Engineer: How does a nanobody grip a mostly helical surface where charged side chains, which need water or polar partners, sit beside greasy ones that favor burial? That is the problem at this site on a plasmid stabilization system protein from Alteromonadaceae.

The target sequence is: MPVYRLTNAADEDLEKIIRYGIRHFGESSAIEFYEGLLSVLNAITNSPDQYPFAFTAHEKFQKAVYESYAVFFVQKPEYIEITRVLRKENYNQLLD

The starting nanobody is: QVQLQESGGGLVQPGGSLRLSCIASGRIYLIKIVGWFRQVPGKERTFVSGINFFVGITYYVNSVKGRFTISRDRAKNTVYLQMNSLKPEDTAVYYCAALLRLDNPKYWGQGTQVTVSS

Predicted complex (target, then binder):
Amino acid sequence: MPVYRLTNAADEDLEKIIRYGIRHFGESSAIEFYEGLLSVLNAITNSPDQYPFAFTAHEKFQKAVYESYAVFFVQKPEYIEITRVLRKENYNQLLD
Amino acid sequence: QVQLQESGGGLVQPGGSLRLSCIASGRIYLIKIVGWFRQVPGKERTFVSGINFFVGITYYVNSVKGRFTISRDRAKNTVYLQMNSLKPEDTAVYYCAALLRLDNPKYWGQGTQVTVSS
């Protein structure tokens, strides 16, 4: 069964999301969101081909939506690479 | 928080191998880095190896490179340290430690003794 790995950028995205959640919604709510996000990451590894492609001017990715966020990823030979985790408002202007 | 339980220590001859395990429980979803440290009596704990839990990047001190391998099994919430070509100077209590997001590292296991002796 494939595993996932985060890029440094995606790891930083998670840090910001968790920090914001704890500050504004409390630790319990932030952890519940984080658990949901990890469930989405696991779901991606189980059935990566079912997720639609997304494009920027320079790169091709796949995208999975979770709540108000999108998880961007690329399939590698031995793992799923999670490249970014972005709020919908923050990435819509980047897509064609 | 996080609780860590080490296992796999023991007595082994020089040149032998051991595999240490560190099982994490609690708020494991916040773990950023898991590391192994070792301590001889009368000295401070020193870093041996670490792994960024989600990024997957591994780190080793020079004295164990090529001999020790750190790995993780996210399904079992377990980090392993495979120790090969053991030398008497590897004798120490080995501790697993977790650095959580948003915190300084302060979650430690109870330690497991590794003794390399003829």
């Amino acid at each position: 069964m494939p595993v996932y790995r985060l890029t440094n950028a995606a790891d930083e995205d998670l840090e910001k999301i968790i920090r914001y959640g704890i500050r504004h919604f409390g630790e319990s709510s932030a952890i519940e969101f984080y658990e949901g996000l990890l469930s989405v990451l696991n779901a991606i590894t189980n059935s990566p081909d079912q997720y639609p492609f997304a494009f920027t001017a320079h790169e091709k990715f796949q995208k999975a939506v979770y709540e108000s966020y999108a998880v961007f990823f690329v399939q590698k030979p031995e793992y799923i690479e999670i490249t970014r985790v972005l709020r919908k408002e923050n990435y819509n202007q980047l897509l064609d | 928080q996080v609780q860590l339980q080490e296992s796999g220590g023991g007595l082994v001859q020089p040149g032998g191998s051991l595999r240490l395990s560190c099982i994490a429980s609690g708020r494991i979803y916040l773990i950023k880095i898991v590391g192994w440290f070792r301590q001889v009596p009368g000295k401070e704990r020193t870093f041996v190896s670490g792994i960024n839990f989600f990024v997957g990047i591994t780190y080793y001190v020079n004295s164990v490179k090529g001999r020790f391998t750190i790995s993780r099994d996210r399904a079992k919430n377990t980090v392993y340290l495979q120790m090969n070509s053991l030398k008497p100077e590897d004798t120490a209590v080995y501790y697993c430690a977790a650095l959580l997001r948003l915190d300084n590292p302060k979650y430690w296991g109870q330690g497991t003794q590794v003794t390399v002796s003829s």

Analyst: Every structure and outcome here comes from computed models of the complex, not from measurement. Numbering runs sequentially along each chain, without an antibody scheme. Each trial makes substitutions in the parent, the best binder so far. The starting design has no reliable predicted placement on the target.

Engineer: What happens with Y29→F + R101→Y, in CDR1 and CDR3?

Analyst: It is predicted to bind worse. CDR1 loses a hydroxyl and CDR3 trades a positive charge for an aromatic ring. Neither design docks convincingly, so contacts cannot explain the difference.

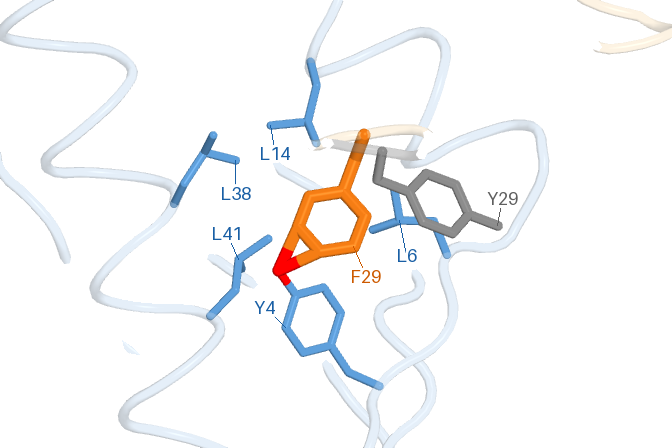
Y29→F near target Y4, L6 and L38, with the old binder laid onto the new pose, the old side chain gray, the new one orange and target residues blue. Each close-up shows one of several predicted models, with close polar atoms joined by dashes; the text follows the consensus of the predictions, so the two can differ.

Engineer: And F54→N + V55→S + R101→Y?

Analyst: A predicted loss. Two hydrophobic CDR2 residues become smaller and polar alongside the CDR3 tyrosine, and the binder's placement stays uncertain.

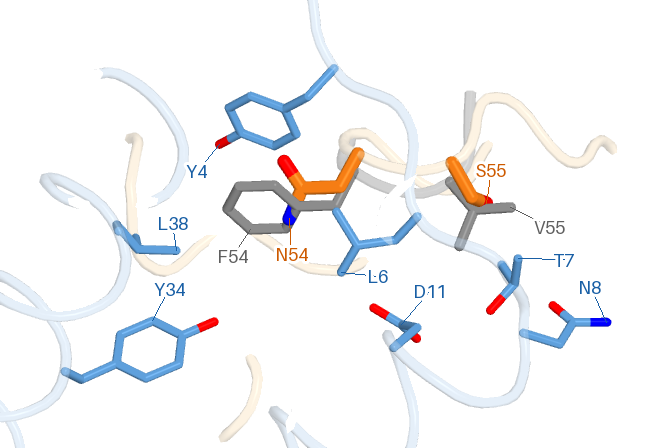
F54→N and V55→S, with target L6, N8 and D11.

Engineer: How about Y29→K + L102→V?

Analyst: That is expected to reduce affinity. It puts a flexible cation in CDR1 and shortens a greasy CDR3 side chain, with no dependable interface to show which matters.

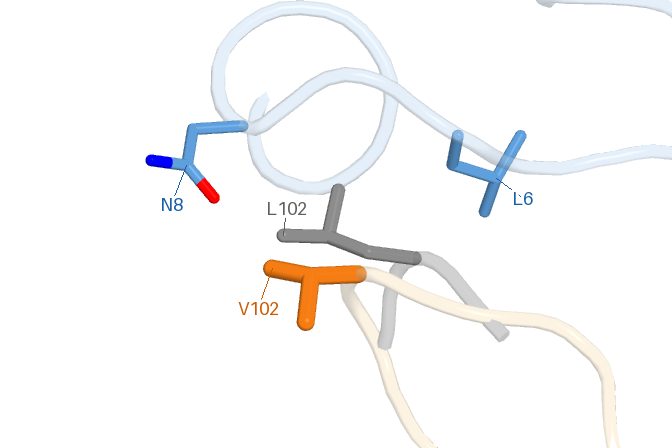
L102→V near target L6 and N8, with the old binder laid onto the new pose.

Engineer: What does R101→Y + K106→W do?

Analyst: The pair is predicted to be deleterious. Two CDR3 charges give way to aromatics, but the extra surface available for burial yields no settled complex.

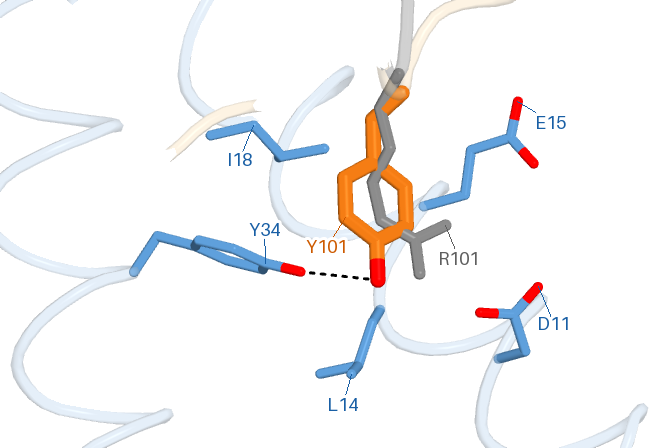
R101→Y, with target D11, E15 and I18.

Engineer: And R27→K + F54→D + I57→D?

Analyst: This variant is predicted to bind worse, so the starting design remains the parent. CDR1 keeps its charge while CDR2 gains two carboxylates. Without a trustworthy placement, the cause is unclear.

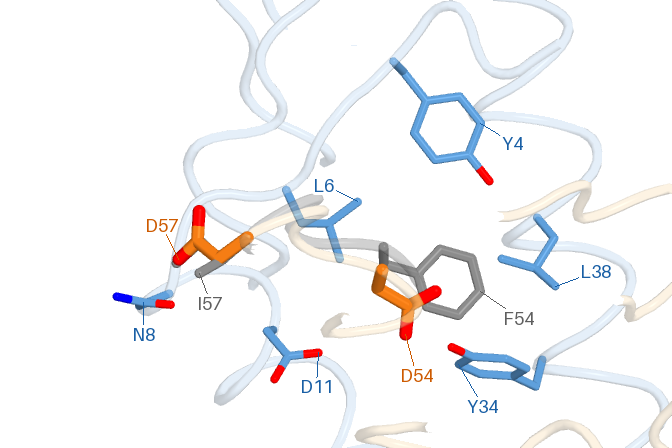
F54→D and I57→D, with target L6, N8 and D11.

Engineer: What about F54→N + R101→Y + L102→T?

Analyst: A large predicted gain, and this becomes the parent. The binder now has a defined position. Its N54 lies against target L6, and their backbones share a hydrogen bond. Its Y101 hydrogen-bonds to target D11 and rests against D11 and E15, while its T102 meets target I18 and I22.

Tyrosine plausibly suits this spot because its hydroxyl can donate to a carboxylate while its ring covers the helix. Still, no single substitution earns the credit. Binder N54 and Y101 also appear together in the unfavorable trial with V55→S, which suggests that they depend on the change at 102, on keeping V55, or on both.

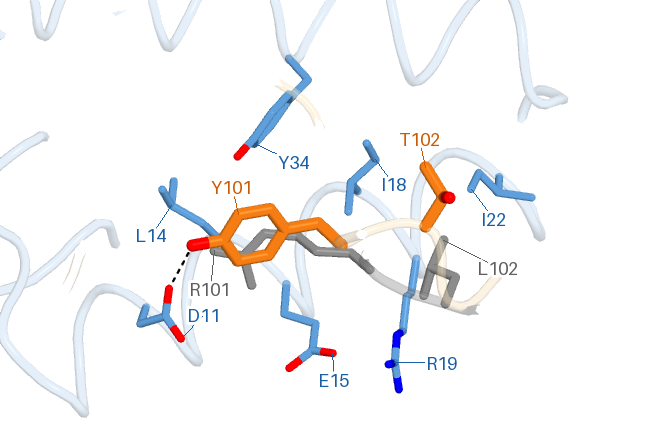
R101→Y and L102→T, with target D11, E15, I18 and I22.

Engineer: From that parent, what does Y29→M + V55→S + Y101→R give?

Analyst: It is predicted to bind far worse, and the placement becomes unreliable. In the parent, Y29 hydrogen-bonds to target E35 and lies against E35 and L38, while binder V55 touches target L6 and D11. Both side chains are replaced, along with the tyrosine that bonds to D11. Arginine might seem a natural partner for the target's acids, but it does not rescue this combination.

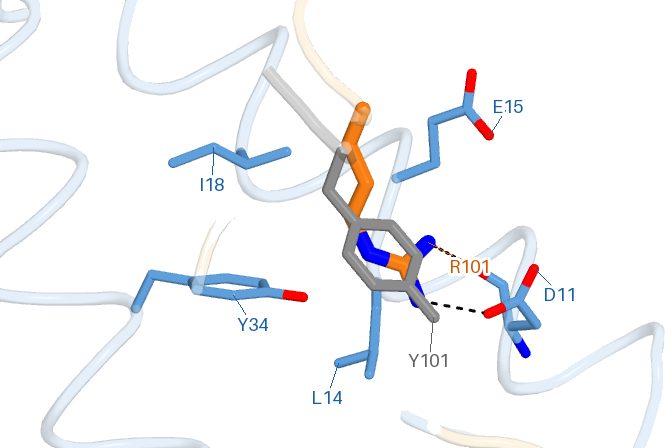
Y101→R, with target D11, E15 and I18.

Engineer: How does L30→R + N104→Y fare?

Analyst: Affinity is expected to fall sharply, with no clear docking left. The parent's L30, in CDR1, leans on target Y34, whereas its N104 has no consistent contact. A charge at a hydrophobic contact is the likelier problem, though the bulkier CDR3 residue could contribute.

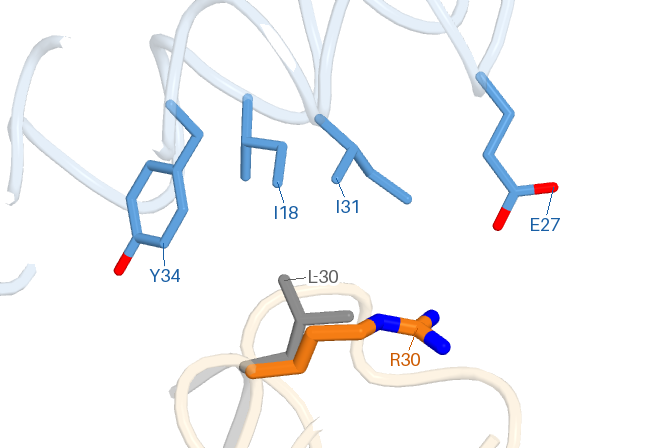
L30→R near target I31 and Y34, with the variant laid onto the parent's pose.

Engineer: And N52→Y + N54→F, both in CDR2?

Analyst: A large predicted loss. The parent's N52 hydrogen-bonds to target D11, and its N54 pairs with the backbone of target L6. The variant has no dependable placement. Two large rings may keep this loop from approaching closely enough to form those bonds.

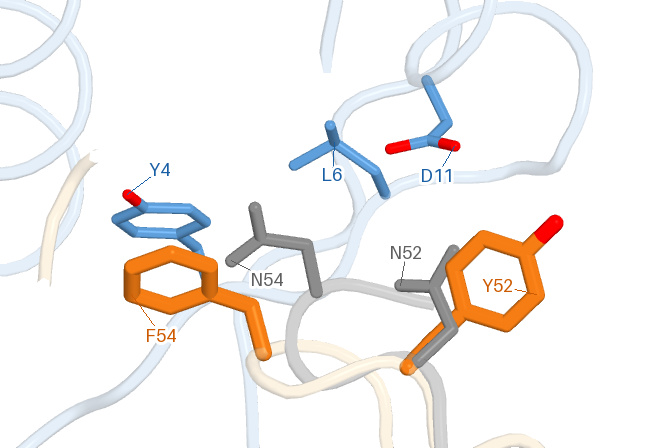
N52→Y and N54→F near target Y4, L6 and D11, with the variant laid onto the parent's pose.

Engineer: What comes of V55→Y + D103→S?

Analyst: It is predicted to be strongly deleterious, leaving the complex unresolved. Binder V55 fits against target L6 and D11 in the parent, while binder D103 only grazes target R19. Tyrosine may be too large for the valine's space, although this trial cannot separate the two substitutions.

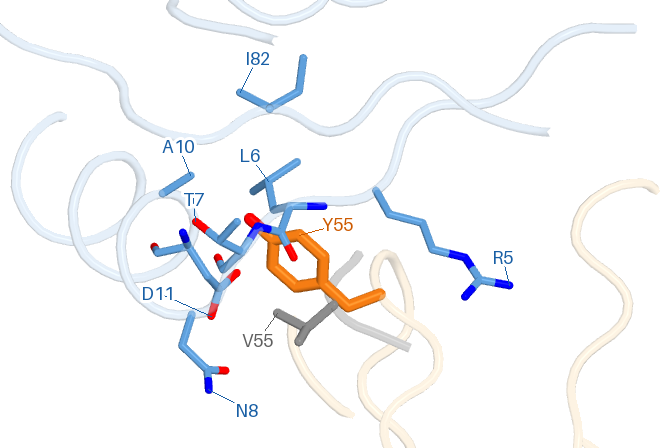
V55→Y near target L6, N8 and D11, with the variant laid onto the parent's pose.

Engineer: What about Y29→H + N52→R + N54→L?

Analyst: That is expected to reduce affinity greatly, and no reliable arrangement emerges. These positions supply the parent's hydrogen bonds to target E35, D11 and L6, respectively. Arginine can pair with aspartate, but its length may be a poor match where a short amide already reaches.

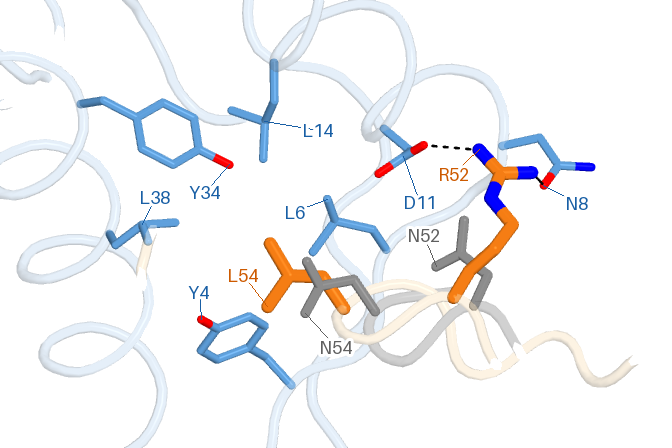
N52→R and N54→L, with target Y4, L6 and D11.

Engineer: And Y29→F + D103→S?

Analyst: This one is predicted to bind better, and both substitutions carry forward. Binder F29 gives up the hydrogen bond to target E35, keeps touching E35 and L38, and adds target I31 and Y34. A plain ring seems to suit that largely hydrophobic patch. Binder S103 makes a backbone hydrogen bond with target R19, which the aspartate only brushes despite its opposite charge.

Either change could drive the gain. Since D103→S is acceptable here, V55→Y becomes the stronger suspect in the earlier pairing.

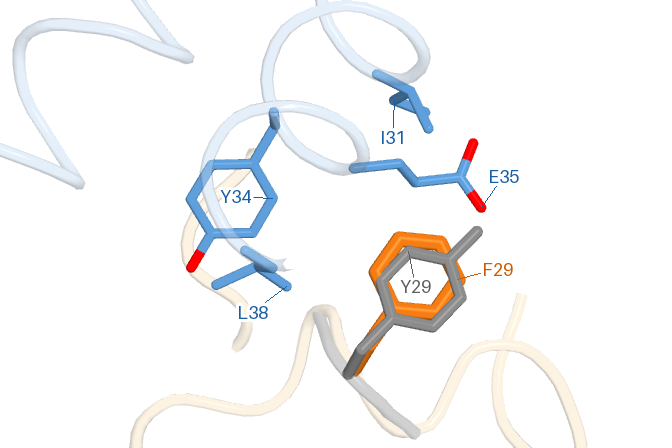
Y29→F, with target I31, Y34, E35 and L38.

Engineer: What does L30→S + S103→R do to the new parent?

Analyst: It brings a large predicted loss, with the docking in doubt. Serine removes the hydrocarbon that binder L30 lays against target I31 and Y34. Arginine at binder position 103 puts a positive charge near target R19. Lost burial and repulsion are both plausible causes.

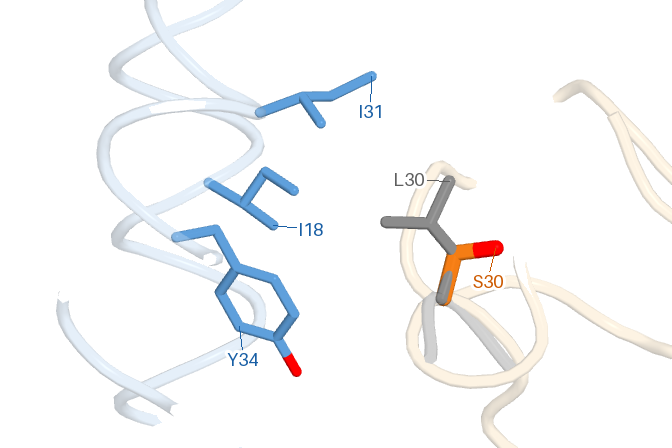
L30→S near target I18, I31 and Y34, with the variant laid onto the parent's pose.

Engineer: How about N54→D + Y101→N + T102→V?

Analyst: The variant is predicted to bind much worse and cannot be placed reliably. The parent's Y101 spans target D11 and E15 and now also has a backbone hydrogen bond with target R19. Asparagine lacks that ring's reach. Aspartate adds a charge beside target L6, and valine removes a hydroxyl where the binder meets target I18 and I22. Their separate effects are unknown.

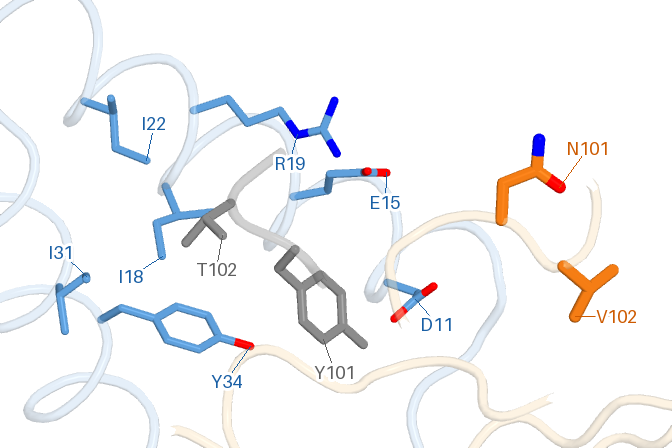
Y101→N and T102→V near target D11, E15, I18 and I22, with the variant laid onto the parent's pose.

Engineer: And L30→P + N54→D + L100→V?

Analyst: Strongly deleterious in the prediction, with no settled interface. Proline replaces the leucine facing target I31 and Y34 and may distort CDR1. Binder L100 only skims target R19 in the parent, though it could help shape CDR3. The recurring N54→D might be repelled by target D11, but neither trial isolates it.

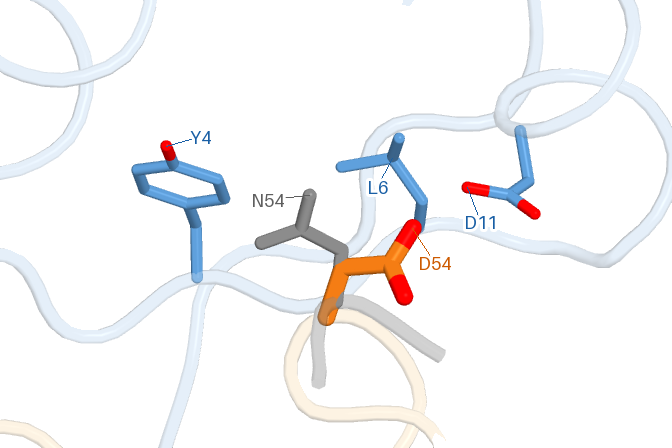
N54→D near target Y4, L6 and D11, with the variant laid onto the parent's pose.

Engineer: What happens with R27→F + L100→T + T102→Y?

Analyst: A steep drop in affinity is expected, and the binder's position becomes uncertain. The parent's R27 and L100 make only glancing contact with target I31 and R19, respectively. Its T102 sits directly against target I18 and I22, so crowding by a tyrosine there is a reasonable guess.

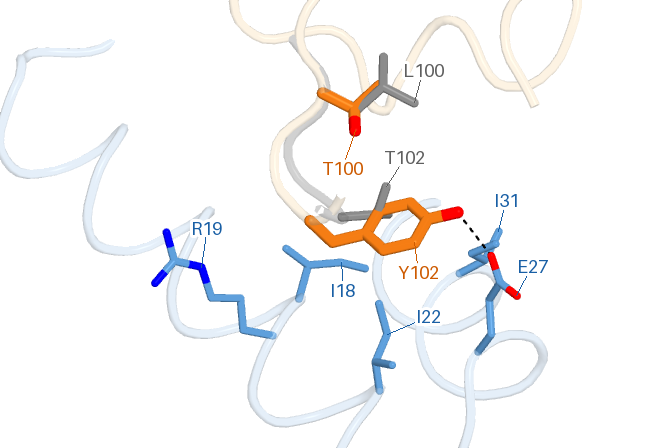
L100→T and T102→Y, with target I18, R19 and I22.

Engineer: And I57→V + T102→S?

Analyst: The pair is predicted to be beneficial and gives the next parent. Each side chain loses a methyl group. In CDR2, position 57 gives up a faint contact with target N8. Binder S102 keeps target I18 but leaves I22, and binder V55 no longer touches target L6. Those losses do not explain the gain, though smaller side chains may let the loops settle more comfortably.

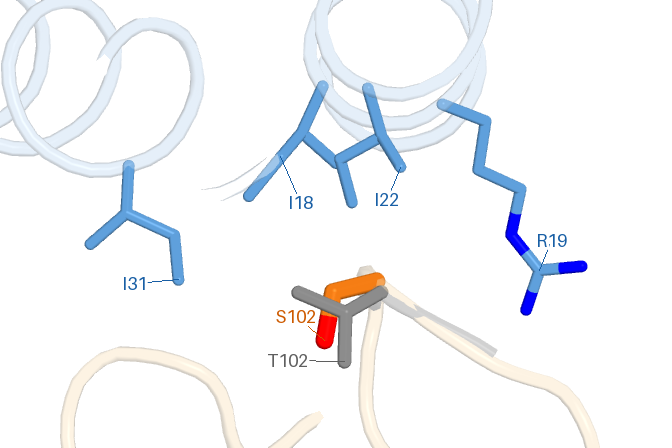
T102→S, with target I18, R19 and I22.

Engineer: What about F29→L + K32→P + Y101→F?

Analyst: It is predicted to bind far worse, with no credible placement, so the parent stays. Leucine removes the ring from the patch around target Y34. Proline eliminates the salt bridge between binder K32, in CDR1, and target E15. Phenylalanine lacks the hydroxyl for bonding to target D11. Any of these could matter.

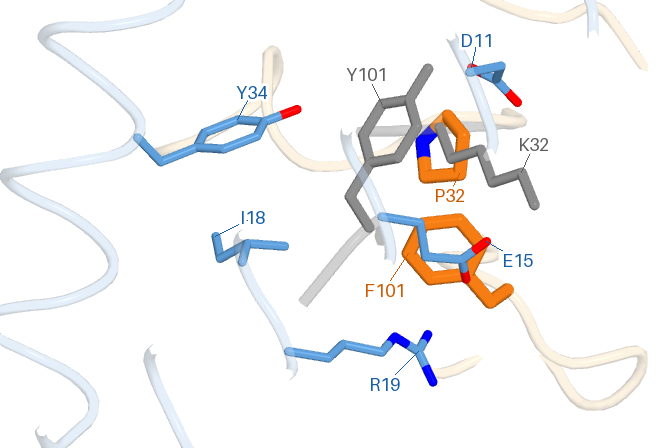
K32→P and Y101→F near target D11, E15 and R19, with the variant laid onto the parent's pose.

Engineer: Which design comes out best overall?

Analyst: The one carrying Y29→F + F54→N + I57→V + R101→Y + L102→S + D103→S relative to the start. It is predicted to bind far better than the starting nanobody, with a confidently modelled interface.

Its sequence is: QVQLQESGGGLVQPGGSLRLSCIASGRIFLIKIVGWFRQVPGKERTFVSGINFNVGVTYYVNSVKGRFTISRDRAKNTVYLQMNSLKPEDTAVYYCAALLYSSNPKYWGQGTQVTVSS

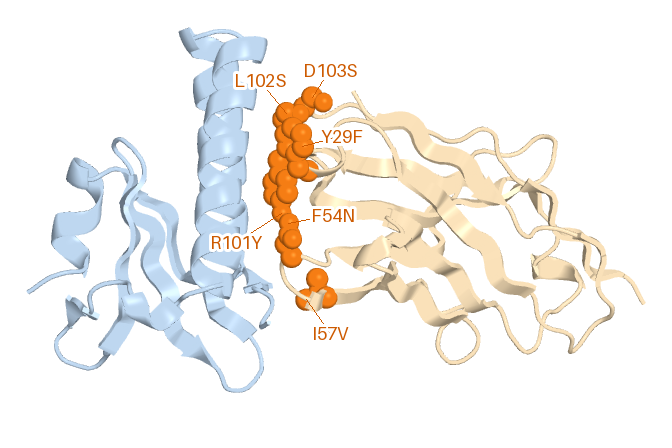
The whole final complex, with the target pale blue, the binder pale orange and side chains that differ from the start as orange spheres.

Engineer: So what does this target want from a binder?

Analyst: The predictions favor hydrophobic CDR1 residues on the greasy patch, with binder F29 across target I31, Y34, E35 and L38, and binder L30 against target Y34. For the acids, they favor well-placed polar partners: binder N52 and Y101 hydrogen-bond to target D11, and binder K32 pairs with target E15.

Elsewhere they favor compact side chains. In CDR2, N54 sits backbone to backbone with target L6, and V55 rests on target D11. In CDR3, S102 meets target I18, while target R19 is held by backbone hydrogen bonds with binder L100, Y101 and S103 and a hydrogen bond with binder N104.

They disfavor combinations that put bulk at binder positions 52, 54, 55 or 102, charge at 30 or 54, arginine at 103 or proline in CDR1, as well as those that replace L30 or Y101. Because every trial changes several residues, these preferences are firmer as a pattern than at any one position.